Substitutions in a minibinder against a CENP-V/GFA domain-containing protein

The binder covered a surface of strands, loops and short helical stretches, including the C-terminal tail, on a CENP-V/GFA domain-containing protein from Alphaproteobacteria. The 63-residue starting design met this surface mainly through its first helix. All structures and effects on binding were computed rather than measured.

Target sequence: MSKTMIGHCLCGAVTVELVGAKAELEICQCTMCRRWGGAFYAALAGDSFTLGGEEAVTAYASSDWGERAFCSKCGTNIWWRFKPTGNRSFSAGLFDEAEQLGIEKEIFVDEAADWCRLQGDHPRQTGEEVIAEAKAAGFTFD

Starting binder sequence: GLHVSEKDAAALALFMMLFKNLVPDQAAKLAPNATPATKRRLREALKDGRISIKEFARIMKDD

The two are predicted to dock like this:
Amino acid sequence: MSKTMIGHCLCGAVTVELVGAKAELEICQCTMCRRWGGAFYAALAGDSFTLGGEEAVTAYASSDWGERAFCSKCGTNIWWRFKPTGNRSFSAGLFDEAEQLGIEKEIFVDEAADWCRLQGDHPRQTGEEVIAEAKAAGFTFD
Amino acid sequence: GLHVSEKDAAALALFMMLFKNLVPDQAAKLAPNATPATKRRLREALKDGRISIKEFARIMKDD
């Protein structure tokens, strides 16, 4: 049931083949994702991926653990990368086939802009709730 | 244990939402200096080829 999706930036210089693409989107409403994405970050992940036009990709370390990338020619956001493991997710807007997908989960909903309330009955977590979940799992915070 | 700076709390949350499990290479990258006892516990937990992020964090908490 996994699906391969093909996506591209606005100008076409960067392409993404996402193998085993998940069937639903994950949404992050945190301040950093809002500033980067314009409203929020809609993430699509898969089992593996292949990039075309990687030479046109510029990456920015947005924190010690987070990296964000965009097309240097047209500015389209491409991926968010968790630096400790190398896992990447891709902007859902790159993929026409993602247009009909629903939302699996939304986090940092307490940081969302007032005008940005997404539809659906999906689980929603505040920043405090996601941090509590991480603490319960065994992470410690300074 | 696994310490997370305040600046990286959002990155961890996004990672945990998107990626539920680690494979052996990823676990090794996150615990390069784990004690032999902790490496043994990780190896046992990874016998099926993956470990959940939550289980990984629990094992590392005792390192």

Trial 1 changed binder alanine 9 to leucine and leucine 18 to aspartate, which rendered the binder far less sticky in the model. Both sat in the first helix, Ala9 against target Ile131 and Phe141, and Leu18 against target Glu26, Ala43, Trp80 and Ser89. The variant could not be placed reliably. A carboxylate near Glu26 may have been repelled, but the substitutions were not separated.

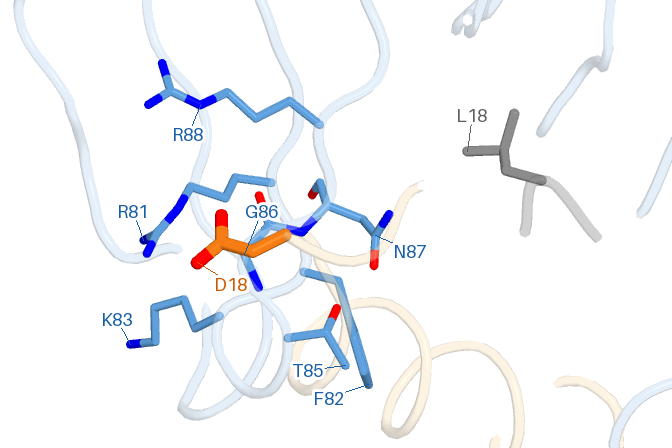
Leucine 18 to aspartate, overlaid on the earlier pose near target Phe82, Thr85 and Asn87, with the old side chain gray, the new orange and target residues blue. Each close-up shows one of several predicted models, with close polar atoms joined by dashes; a bond that most other predictions lack is treated as absent in the text.

Trial 2 changed binder aspartate 8 to leucine and phenylalanine 15 to isoleucine; if these substitutions were made, binding would be expected to suffer severely. Asp8 had hydrogen-bonded to target Ser63 and the backbone of Asp64 and Trp65, while Phe15 lay against target Phe82, Thr85 and Asn87. No dependable arrangement emerged, possibly because a leucine side chain cannot supply those hydrogen bonds.

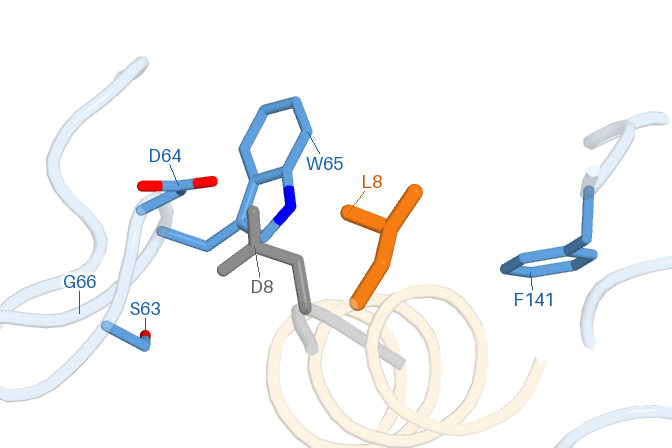
Aspartate 8 to leucine, with target Ser63, Asp64 and Trp65.

In trial 3, binder leucine 14 to tryptophan sharply lowered the computed affinity. Leu14, midway along the first helix, had rested against target Tyr41 and Trp80. The variant's position was uncertain, but the likely explanation was that the bulky indole did not fit between the helix and these aromatic rings.

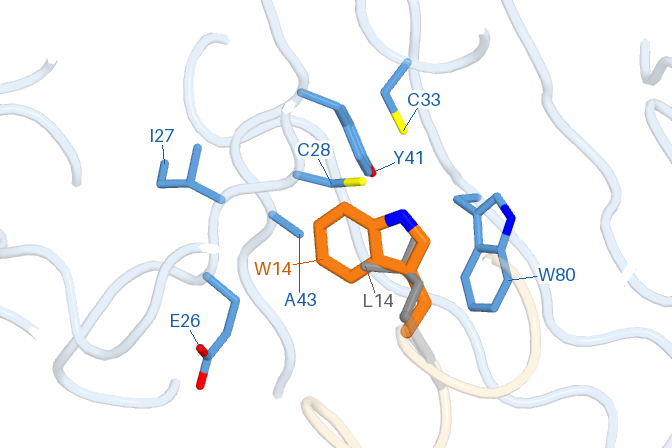
Leucine 14 to tryptophan, with target Cys28, Tyr41 and Trp80.

The trial 4 variant carried binder alanine 13 to leucine and alanine 57 to glutamine; predicted affinity decreased greatly relative to the running best. Ala13 had faced target Phe108 and Val130, and Ala57, in the fourth helix, had lain against target Gly138 and Phe139. Either larger side chain could have caused crowding, and there was no trustworthy complex to show which.

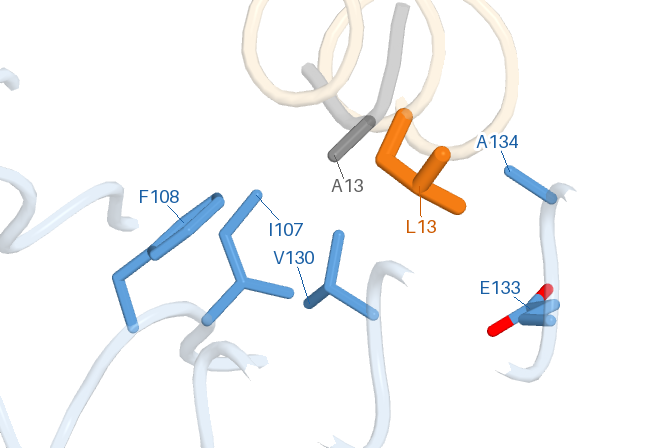
Alanine 13 to leucine, with target Phe108, Val130 and Ala134.

Trial 5 changed binder aspartate 8 to glutamate and phenylalanine 15 to methionine, and modelled binding was roughly preserved. Glu8 retained the hydrogen bonds to the target's Ser63 loop, and Met15 met the same neighbors as the ring it replaced. Both positions appeared to tolerate similar chemistry. The starting design remained the running best.

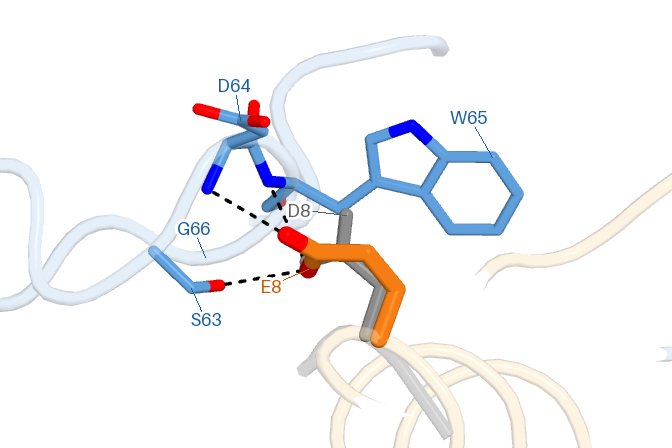
Aspartate 8 to glutamate, with target Ser63, Asp64 and Trp65.

In trial 6, binder alanine 13 to leucine alone was predicted to be favorable. Leu13 kept target Phe108 and Val130 and extended to Ile131, which binder Ala9 no longer touched, while binder Phe15 gained target Trp80. The longer side chain probably filled hydrophobic space that alanine had left open. This pointed to Gln57 as the likely liability in trial 4. Leu13 was carried forward.

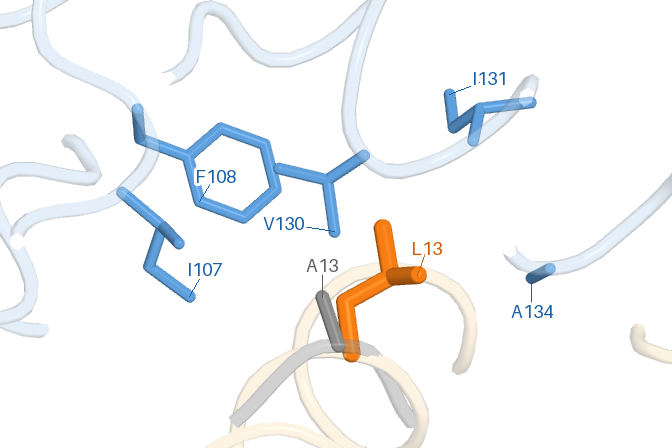
Alanine 13 to leucine, with target Phe108, Val130 and Ile131.

Trial 7 changed binder valine 4 to isoleucine, leucine 12 to phenylalanine and alanine 57 to glycine, rendering the binder stickier in the model. Ile4, in the N-terminal loop, kept valine's contacts. Phe12 added target Phe82 to Trp65, Phe139 and Phe141, plausibly fitting this aromatic cluster more fully. Gly57 only grazed the target's tail, while binder Phe56 reached Phe139 there and binder Leu13 reached Phe141. No substitution could be credited alone, and all three entered the running best.

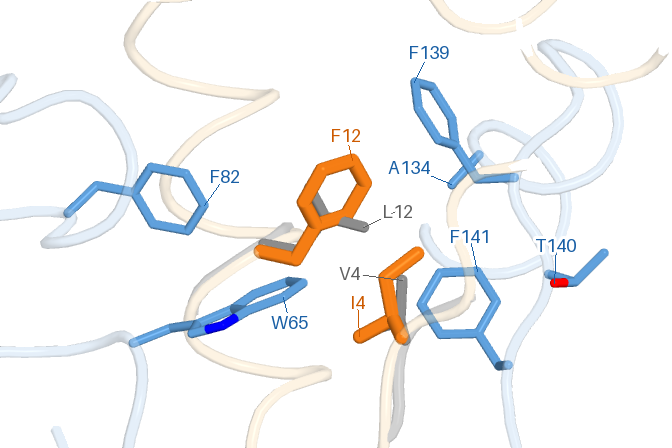
Valine 4 to isoleucine and leucine 12 to phenylalanine, with target Trp65, Phe82, Phe139 and Phe141.

Trial 8 changed binder aspartate 8 to serine, leucine 14 to methionine and leucine 30 to phenylalanine; if made, this set would be expected to compromise binding badly. Ser8 lost the hydrogen bonds to target Ser63 and Trp65. Phe30, in the second helix, gave up target Pro84 and scarcely met Thr85. Met14 reached beyond target Trp80 to Cys28, Cys33 and Tyr41, so broader contact at one position did not ensure a better design.

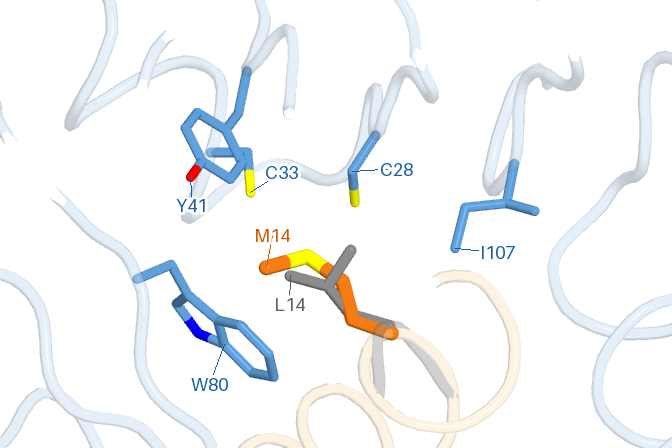
Leucine 14 to methionine, with target Cys28, Cys33, Tyr41 and Trp80.

In trial 9, binder alanine 9 to leucine, leucine 30 to alanine and phenylalanine 56 to methionine greatly lowered the computed affinity. Leu9 found no new partner, Ala30 exchanged target Pro84 and Thr85 for Asn87, and Met56 left target Phe139 for Trp65, Phe82 and Pro84. The binder shifted, and its Leu2 lost hold of the target's tail. The movement could not be assigned to one substitution.

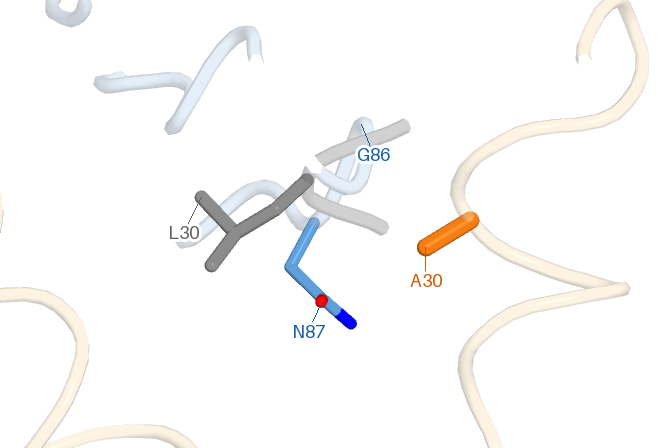
Leucine 30 to alanine, with the old binder overlaid on the new pose near target Gly86 and Asn87.

The trial 10 variant returned binder isoleucine 4 to valine, phenylalanine 12 to leucine and leucine 13 to alanine; predicted affinity fell far below that of the running best. Val4 kept the same partners, but Leu12 lost target Phe82 and Phe141, and Ala13 lost target Ile131 and Phe141. The smaller side chains presumably left the hydrophobic center underfilled.

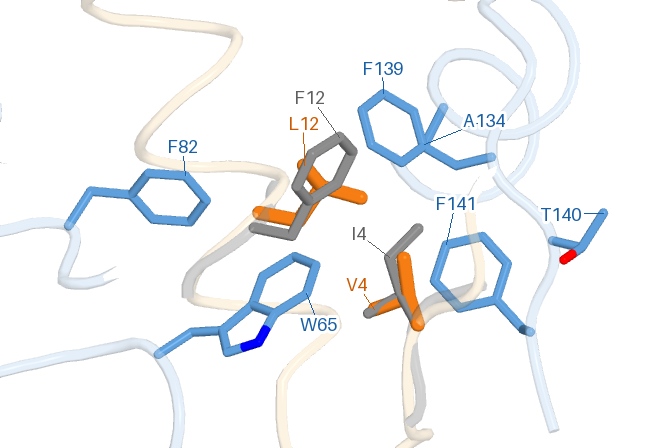
Isoleucine 4 to valine and phenylalanine 12 to leucine, with target Trp65, Phe82 and Phe141.

Trial 11 changed binder glutamine 26 to tyrosine, and modelled binding was strongly diminished. From the second helix, Gln26 had touched target Thr85 and hydrogen-bonded to Asn87. Tyr26 made no lasting contact, the binder moved, and its Leu2 detached from the target's tail. The slim, flexible amide may have fixed the binder's orientation in a way that a rigid ring could not.

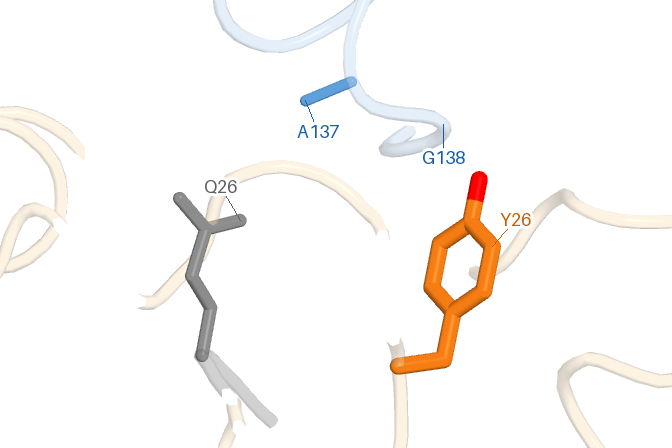
Glutamine 26 to tyrosine, with the old binder overlaid on the new pose and target Ala137 and Gly138 drawn.

In trial 12, binder alanine 11 to serine with alanine 28 to aspartate was predicted to be highly unfavorable. Ser11 stayed against target Trp65 and added a hydrogen bond to Ser63, while position 28 had no regular target partner before or after. Binder Leu2 lost target Phe139 and Thr140. The local contacts did not explain the result, although both new residues generally favor helices less than alanine does.

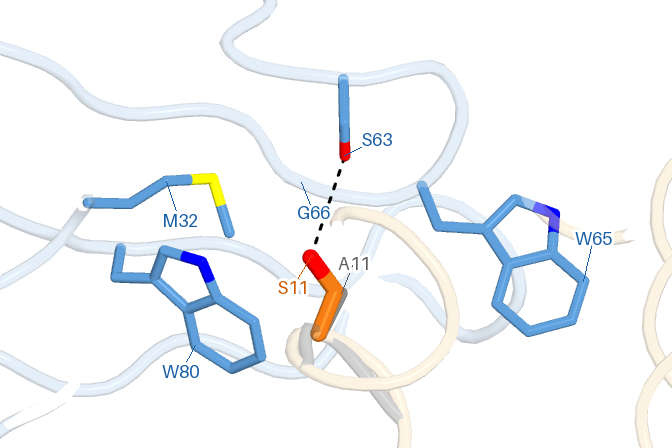
Alanine 11 to serine, with target Ser63, Trp65 and Trp80.

Trial 13 changed binder phenylalanine 19 to aspartate, phenylalanine 56 to valine and glycine 57 to tyrosine, leaving the binder far less sticky in the model. Phe19, just beyond the first helix, had covered target Ala45, Asn87 and Arg88, and Phe56 had met target Phe139. No reliable placement was found. Loss of either ring, or crowding of the target's tail by Tyr57, could have been responsible.

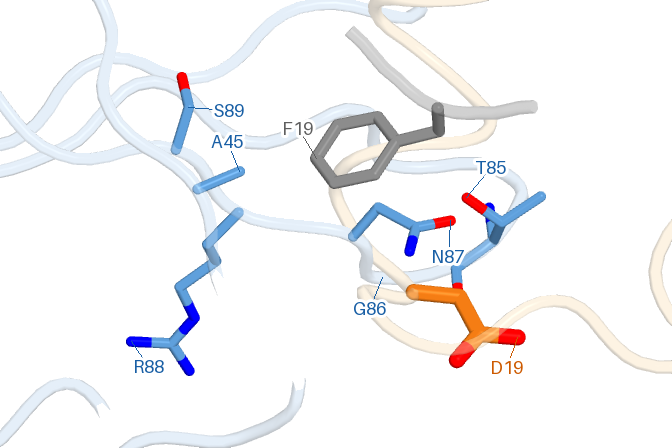
Phenylalanine 19 to aspartate, overlaid on the earlier pose near target Ala45, Asn87 and Arg88.

Trial 14 changed binder glutamate 6 to lysine and alanine 10 to arginine; if made, this pair would be expected to improve binding. Both original residues had only brushed the target. Lys6 formed a hydrogen bond through its backbone to target Asp142, and Arg10 lay along target Cys30 and Phe108 and formed a salt bridge with Glu111. Positive charge probably suited these acidic neighbors, though the individual contributions were unresolved. Both substitutions were carried forward.

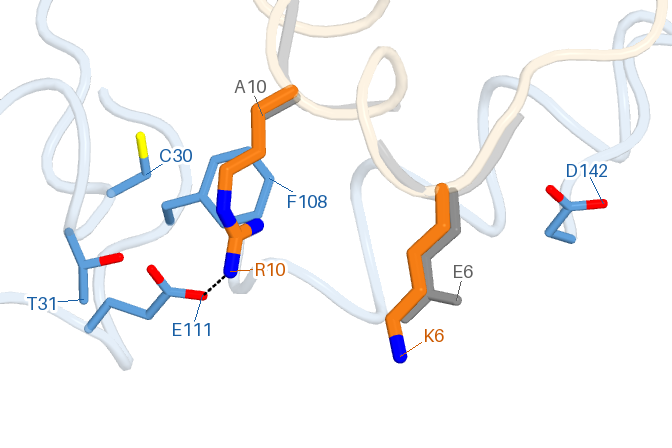
Glutamate 6 to lysine and alanine 10 to arginine, with target Cys30, Phe108, Glu111 and Asp142.

In trial 15, binder phenylalanine 12 to leucine and leucine 13 to alanine steeply lowered the computed affinity. Leu12 no longer reached target Phe82, and Ala13 fell short of target Ile131 and Phe141. Unlike trial 10, this trial retained Ile4, suggesting that bulk across positions 12 and 13 mattered in its own right, even with the new charges present.

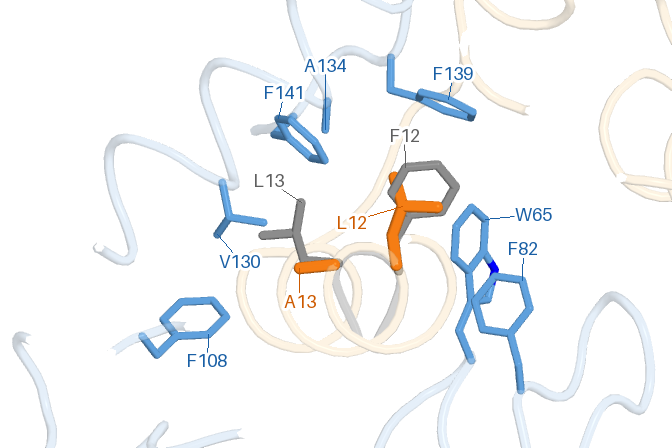
Phenylalanine 12 to leucine and leucine 13 to alanine, with target Phe82, Phe108, Val130 and Phe141.

The trial 16 variant carried binder leucine 13 to alanine and glutamine 26 to aspartate; predicted affinity decreased greatly relative to the running best. Ala13 again lost target Ile131 and Phe141, and the shorter, charged Asp26 held neither target Thr85 nor Asn87. The binder shifted and its N-terminal loop lost hydrogen bonds to target Thr140. This resembled trial 11, but either substitution could have contributed.

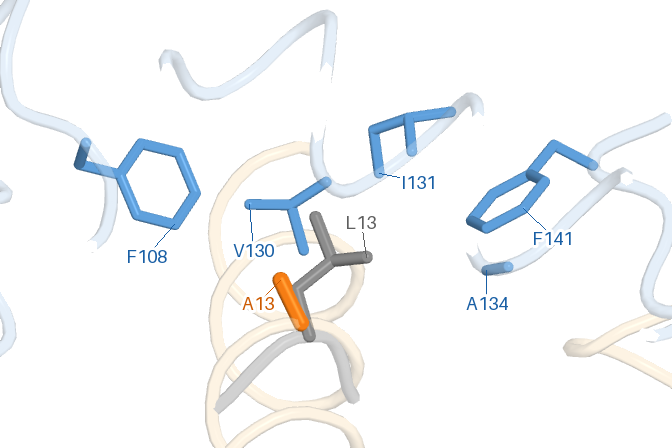
Leucine 13 to alanine, with target Phe108, Val130, Ile131 and Phe141.

The best design overall came from trial 14 and differed from the start by Ile4, Lys6, Arg10, Phe12, Leu13 and Gly57. It was predicted to bind far better than the starting design, with a confidently modelled interface.

Final binder sequence: GLHISKKDARAFLLFMMLFKNLVPDQAAKLAPNATPATKRRLREALKDGRISIKEFGRIMKDD

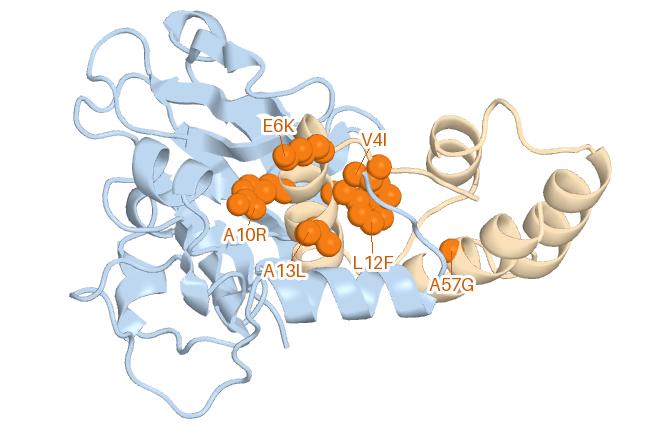
The whole final complex, with the target pale blue, the binder pale orange and side chains that differ from the start as orange spheres.

The predictions favored a hydrophobic first helix with closely fitted side chains: an aromatic at binder position 12 among target Trp65, Phe82, Phe139 and Phe141, leucine at 13 against target Phe108, Val130 and Ile131, and leucine at 14 beside target Trp80. Binder positions 15, 18 and 19 stayed hydrophobic. Around this center, they favored backbone pairing of binder positions 2 and 4 with the target's tail, a carboxylate at 8 for the target's Ser63 loop, glutamine at 26 for target Asn87, and basic residues at 6 and 10, tested as a pair, near target Asp142 and Glu111.

The clearest binder residues to avoid were tryptophan at 14, tyrosine at 26 and alanine at 13. Less certainly, because they appeared only in combinations, the predictions also disfavored leucine at 9, aspartate at 18 or 19, loss of the carboxylate at 8, replacement of leucine at 30, and large side chains at 57.